# A nanobody against the transcriptional regulator Xre

The target is the HTH-type transcriptional regulator Xre from Clostridia, or possibly one domain of it: MVDFGNTLKTLRLYNKMTQAQLAQKLGLTKSVISAYENGLRLPSYDILIHIAKIFKVTTDYLLNVETPNNIDLSGLSAAEKEALLKLIQAMKQKRLCNSEEHY

The starting nanobody, numbered sequentially along its chain, is: QVQLQESGGGLVQAGGSLRLSCAASGTTYIILAMGWYRQAPGKEREFVATIFDDGRTYYADSVKGRFTISRDNAKNTVYLQMNSLKPEDTAVYYCAVFVRSRSRPGIFRNYWGQGTQVTVSS

Computed backbone of the complex, before any changes:
Amino acid sequence: MVDFGNTLKTLRLYNKMTQAQLAQKLGLTKSVISAYENGLRLPSYDILIHIAKIFKVTTDYLLNVETPNNIDLSGLSAAEKEALLKLIQAMKQKRLCNSEEHY
Amino acid sequence: QVQLQESGGGLVQAGGSLRLSCAASGTTYIILAMGWYRQAPGKEREFVATIFDDGRTYYADSVKGRFTISRDNAKNTVYLQMNSLKPEDTAVYYCAVFVRSRSRPGIFRNYWGQGTQVTVSS
């Protein structure tokens, strides 16, 4: 569903940026950028907004909500989007446990 | 809307070679990059290789020297030549394109293929 890490890597490379350069612009470390790109971490919504501004794209694009089967996030507050990112991270942890649940 | 058609997957012995192809069609978008990702069972999808419209190529460290990405701009087709294949290269390989709207240059999209299975037996 969310393929943020691959999207971030593509945008960074298209703009001829190193991981270190992007980290500097975001006030983060290179290792945090690497973790984002490898799908090990998701950014907070504030960091997501900053990334969107750097690359002049929408947060909806970064979250892949403009593809079929994605949730429409238009109209959600910043707080609601932050809560959604936390939920997505929790769902990724549950998927690694290989559990099957209804609903 | 972009449609992606992958081909070239299959079963091959370790040390062997395969060539994957992915043709993009039906687009009013400008293709900025074409690339390949792979996903083994129980793992996250990982980057394999990408080629940008200016000819720059990038590879994952695990495939450098063994895999070669190329594109045919006239056919909007990307290829992945996979040599010296190892069992750990076994995965579903996905074609991906990064595009920009022709009429609205601030609008970007990513499209993914359905994937093609590559199986490397020892």

All structures and outcomes here come from computation, and none has been measured.

## CDR3 and its neighbouring loops

In trial 1, R109W+N110F seems to diminish predicted affinity. Both starting CDR3 residues make polar contacts: R109 forms a salt bridge with the target's E66, and N110 hydrogen-bonds to its T7 and Y61. The aromatic replacements are unlikely to reproduce these, though the variant has no reliable pose to inspect.

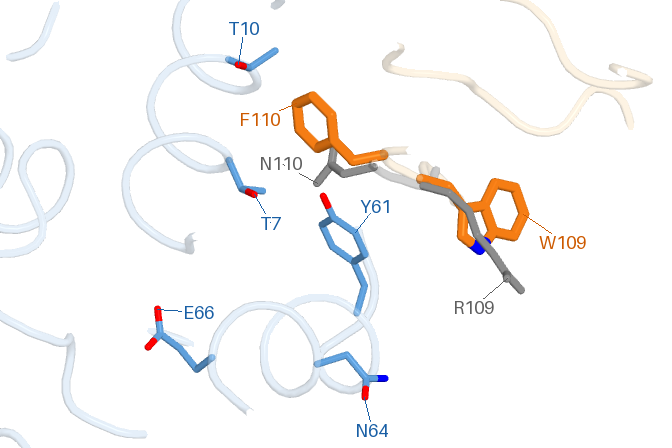
R109W+N110F near the target's T7, Y61 and E66, with old side chains gray, new ones orange and target residues blue. Each close-up shows one of several predicted models, with close polar atoms joined by dashes; the text counts only contacts that most of the models share.

The predicted affinity conferred by F52G+F98H in trial 2 trails that of the starting design. F52 in CDR2 rests against the target's L13 and Y14, and F98 in CDR3 against its T10, L11 and Y14. Glycine removes one ring and histidine makes the other polar, but without a dependable pose their effects cannot be separated.

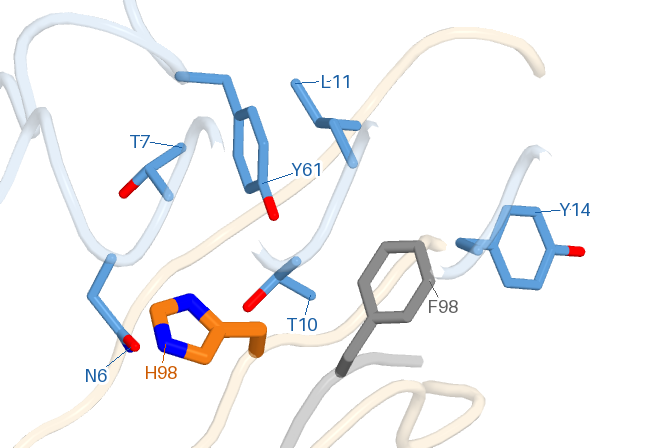
F98H beside the target's T10, L11, Y14 and Y61.

Here is the call for L32F+N110D in trial 3: predicted binding is down. L32 in CDR1 lies against the target's Y14, and phenylalanine adds bulk there. Aspartate puts a charge where the neutral N110 bonds to the target's T7 and Y61. Again the pose is uncertain, and either edit could be responsible.

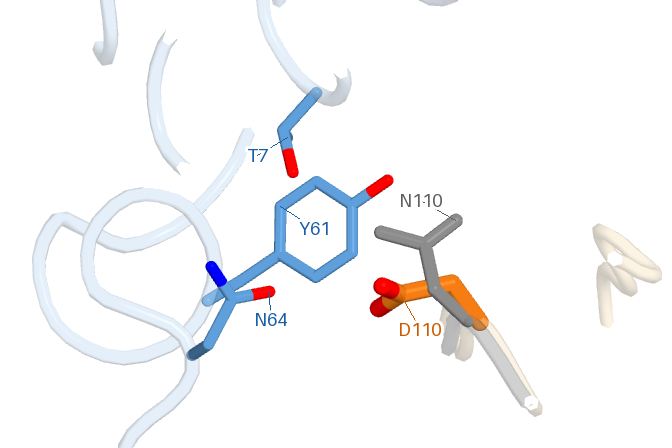
N110D, laid onto the earlier design's pose, near the target's T7, Y61 and N64.

With Y58L+F98V in trial 4, the binder is predicted to be looser than the starting design. Y58 in CDR2 covers the target's L13, and F98 spans its T10, L11 and Y14. Smaller aliphatic side chains may fill these spaces poorly, though no trustworthy pose confirms this.

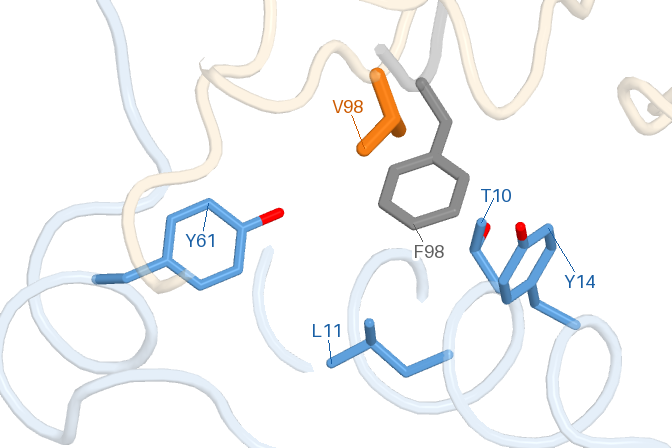
F98V near the target's T10, L11, Y14 and Y61.

## Around the target's T10 and Y61

In trial 5, F98H+F108H seems to enhance predicted affinity. The pose shifts, and H98 gives up the target's L11 and Y14, stays against T10 and hydrogen-bonds to Y61, which phenylalanine's ring cannot do. H108, also in CDR3, keeps its predecessor's packing against the target's V57 and Y61. The binder's D53 now touches and hydrogen-bonds to Y14. Both edits carry forward. Since F98H also appears in trial 2, its accompanying edit evidently matters.

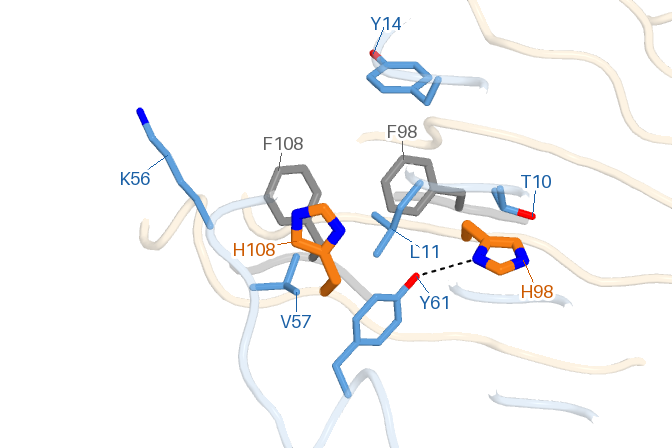
F98H+F108H among the target's T10, Y14, V57 and Y61.

The predicted affinity conferred by Y58F+N110Q in trial 6 far exceeds that of the best design so far. F58 covers the target's L13 without needing tyrosine's hydroxyl. N110 had been contacting only the target's Y61, while the longer Q110 hydrogen-bonds to T7 and the Y61 backbone and lies against Y61 and N64. The pose moves, bringing the binder's H98 against T7. Both edits are kept and share the credit.

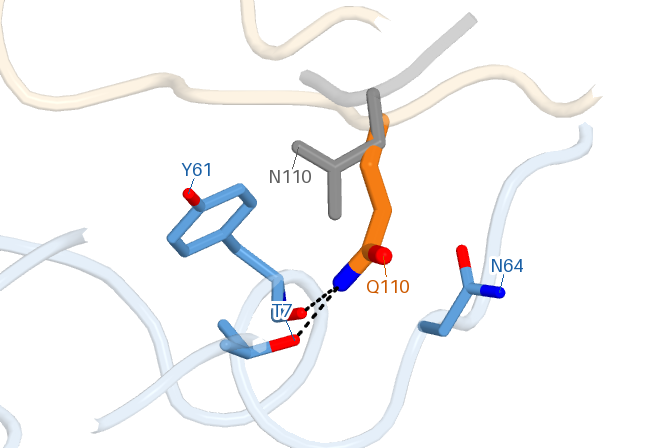
N110Q beside the target's T7, Y61 and N64.

Here is the call for A33V+D54S in trial 7: predicted binding is sharply down. In CDR1, A33 only grazes the target's T10, whereas V33 presses on T10 and Y14. In CDR2, S54 loses D54's faint contact with the target's K16. The pose shifts, the binder's framework F47 leaves the target's K9, and the binder's R56 loses its bond to the Y14 backbone. Valine may wedge the surfaces apart, so added local contact need not help.

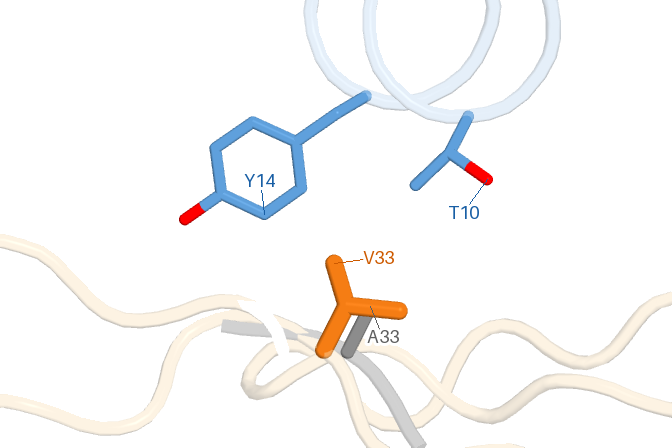
A33V next to the target's T10 and Y14.

With L32F+Q110A in trial 8, the binder is predicted to be tighter than the best design so far. F32 offers the target's Y14 an aromatic partner, while A110 gives up glutamine's hydrogen bonds and hardly reaches the target. In the shifted pose, the binder's Y37 and H98 bond to the target's N6, and its framework W112 to D3. The binder's R56 also sits less close to the target's like-charged K16. This reseating may outweigh the lost bonds, and both edits carry forward.

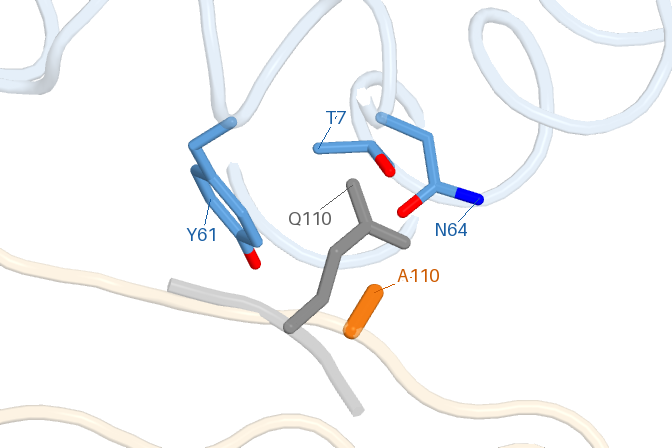
Q110A near the target's T7, Y61 and N64.

## CDR2 and the target's L13, Y14 and K16

In trial 9, D53I+R56M seems to diminish predicted affinity. D53 hydrogen-bonds to the target's Y14, which I53 merely brushes. M56 still lies along the target's K16 but lacks arginine's bonds to the backbone of L13 and Y14. The binder's F52 gains contact with the target's T10, apparently too little to replace those polar links.

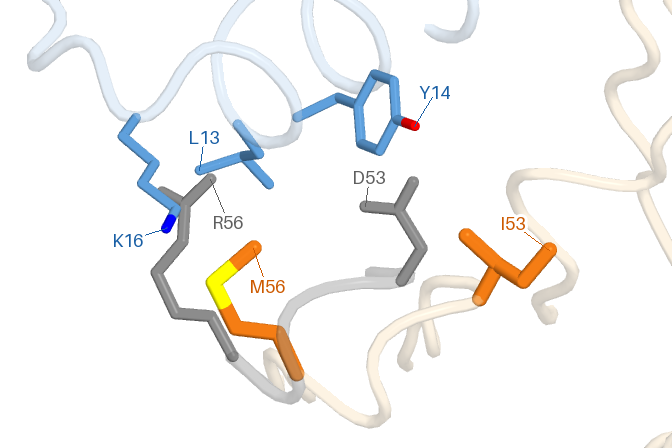
D53I+R56M near the target's L13, Y14 and K16.

The predicted affinity conferred by F32L+R56G in trial 10 falls far below that of the best design so far. L32 still meets the target's Y14, but G56 loses both the backbone bonds and the packing against K16. Gains elsewhere, including a salt bridge from the binder's D54 to K16, do not compensate.

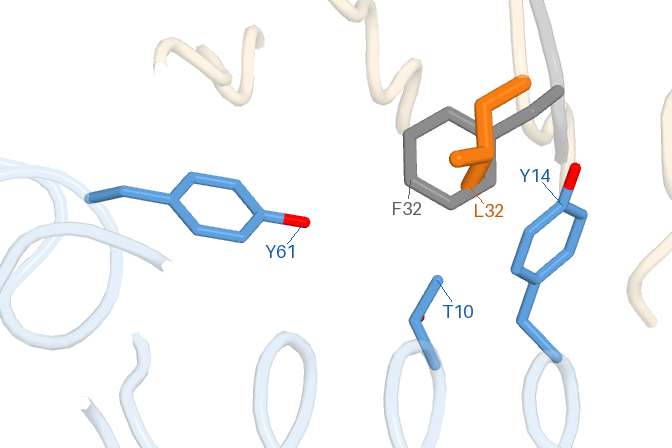
F32L beside the target's T10, Y14 and Y61.

## CDR3 and the target's N6 and Y61

Here is the call for A96S+R100S in trial 11: predicted binding is about flat. S96 forms a hydrogen bond to the target's N6, which alanine only skims, but the binder's Y37 loses its own, so this looks like an exchange. S100 gives up R100's marginal contact with the target's Y14. Neither edit is kept.

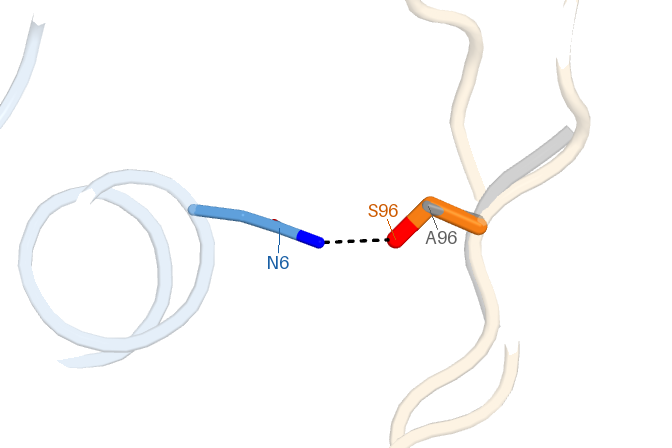
A96S next to the target's N6.

With H98Q+G106Y in trial 12, the binder is predicted to be much looser than the best design so far. H98 now hydrogen-bonds to the target's N6, T10 and Y61, and packs against T7, T10 and Y61. Q98 retains only the Y61 bond and T10 packing, suggesting that polarity alone cannot replace the ring. Y106, like glycine, scarcely touches the target, and the binder's D53 stops packing against Y14.

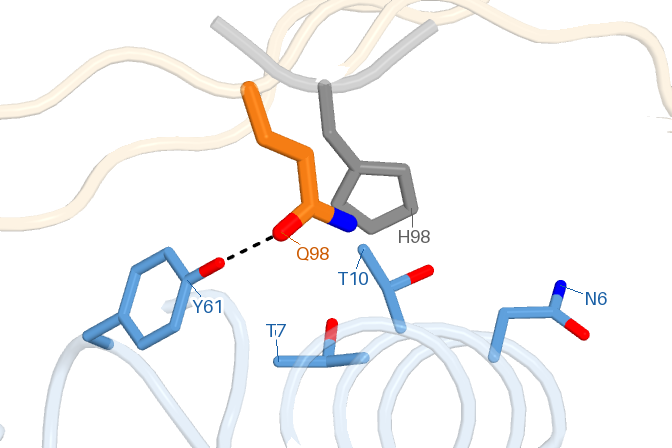
H98Q among the target's N6, T7, T10 and Y61.

In trial 13, H98F+H108F seems to diminish predicted affinity greatly, and no reliable pose emerges. Undoing trial 5 removes the ring nitrogens that let H98 bond to the target's N6, T10 and Y61. That is a plausible cause, although the ring against the target's V57 and Y61 changes too.

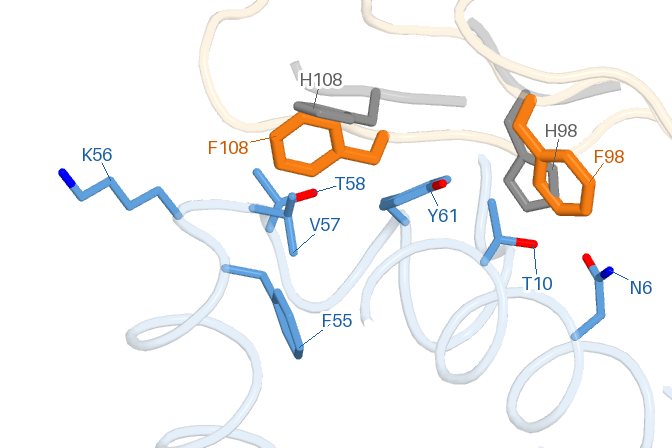
H98F+H108F, laid onto the earlier design's pose, near the target's N6, T10, V57 and Y61.

## The rings facing the target's L13, Y14 and Y61

The predicted affinity conferred by F32Y+R56F in trial 14 trails that of the best design so far by a wide margin. Y32 keeps the target's Y14, adds T10 and hydrogen-bonds to Y61, and the binder's D54 pairs with the target's K16. F56 touches K16 but cannot bond to the L13 and Y14 backbone. That loss recurs with methionine and glycine, making it the likelier explanation.

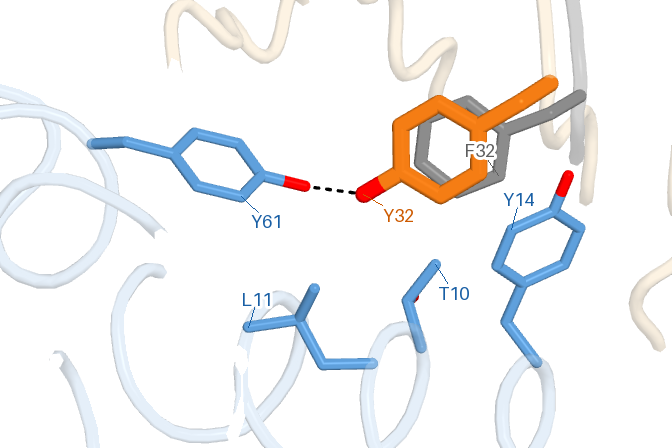
F32Y among the target's T10, L11, Y14 and Y61.

Here is the call for F52H+R109L in trial 15: predicted binding is far down. H52 meets the target's L13 and Y14 as phenylalanine does. R109 by now only grazes the target's Y61, and L109 rests against E66. The contacts do not explain the drop, though a polar ring beside leucine or a greasy side chain beside glutamate could be costly.

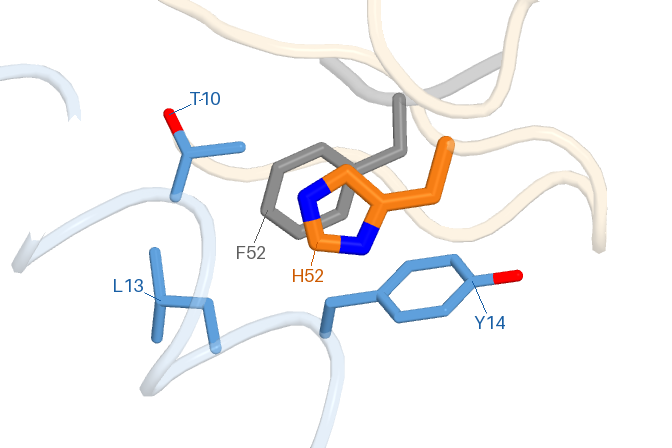
F52H beside the target's T10, L13 and Y14.

With F32L+F58Y in trial 16, the binder is predicted to be looser than the best design so far. The restored residues still touch the target's Y14 and L13, respectively, but the binder's R56 moves close to the target's K16, where repulsion may contribute. Trial 10 shares F32L and falls further, suggesting that R56G costs more than F58Y.

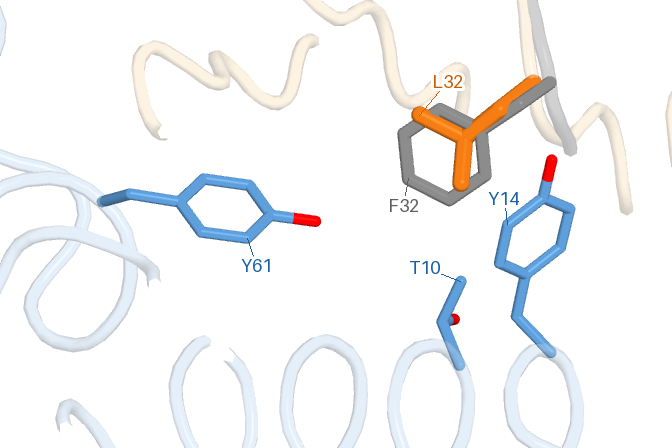
F32L near the target's T10, Y14 and Y61.

In trial 17, F32I+H108F seems to diminish predicted affinity. I32 stays against the target's Y14, and F108 against its V57 and Y61. However, the binder's D53 loses its bond and packing with Y14. Both are gained when H108 arrives in trial 5, so an indirect role for that histidine is possible.

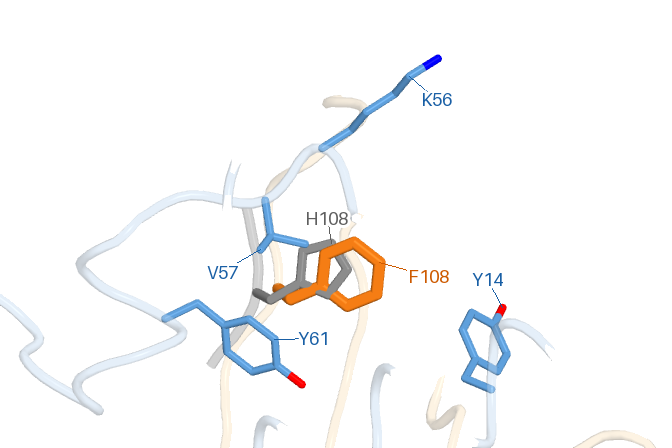
H108F near the target's Y14, K56, V57 and Y61.

The predicted affinity conferred by F58R+Y111F in trial 18 trails that of the best design so far. Position 111 makes no lasting target contact with either ring. R58 still touches the target's L13 but probably suits that nonpolar surface less well than phenylalanine, and the binder's R56 again nears the target's positive K16.

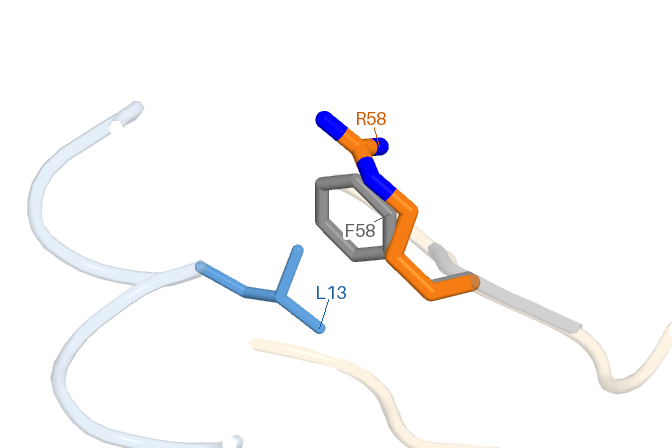
F58R beside the target's L13.

Here is the call for H98L+R100E in trial 19: predicted binding is steeply down, with no dependable pose. Leucine cannot make H98's hydrogen bonds, and E100 reverses a charge that barely reaches the target's Y14. Since trial 11 tolerates losing R100, H98L is the stronger suspect, though the new negative charge may also matter.

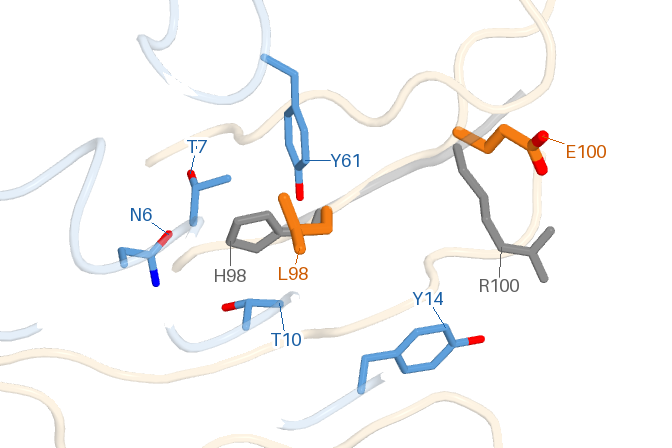
H98L+R100E, laid onto the earlier design's pose, near the target's N6, T7, T10, Y14 and Y61.

## What the target wants from a binder

The best design overall comes from trial 8 and carries L32F+Y58F+F98H+F108H+N110A. It has a confidently modelled interface and is predicted to bind far better than the starting design.

Its sequence is: QVQLQESGGGLVQAGGSLRLSCAASGTTYIIFAMGWYRQAPGKEREFVATIFDDGRTFYADSVKGRFTISRDNAKNTVYLQMNSLKPEDTAVYYCAVHVRSRSRPGIHRAYWGQGTQVTVSS

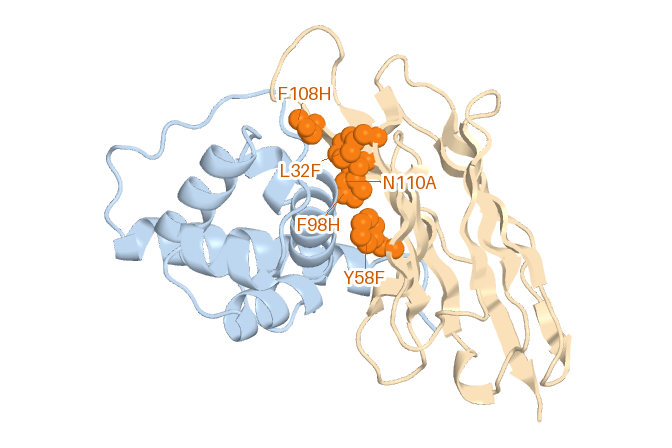
The final complex, with the target pale blue, the binder pale orange and side chains that differ from the start as orange spheres.

Every trial pairs its edits, so preferences at single positions are inferences. The predictions favor nonpolar rings at binder positions 32, 52 and 58, covering the target's L13 and Y14. Beside them, they favor D53 bonding to Y14 and R56 bonding to the backbone of L13 and Y14, despite the target's nearby K16.

In CDR3, the predictions favor histidine at 98, a compact polar ring that links the target's N6, T10 and Y61, and histidine at 108, against the target's V57 and Y61. Position 110 can be as small as alanine when paired with F32. The framework completes the interface, with the binder's Y37 at the target's N6, F47 at K9, and W112 at D3 and N6.

The predictions disfavor replacing the binder's H98, stripping hydrogen bonds from positions 53 and 56, making 52 polar or 58 charged, and probably enlarging A33. They favor side chains that preserve the fit of the whole interface over those that merely add a local contact.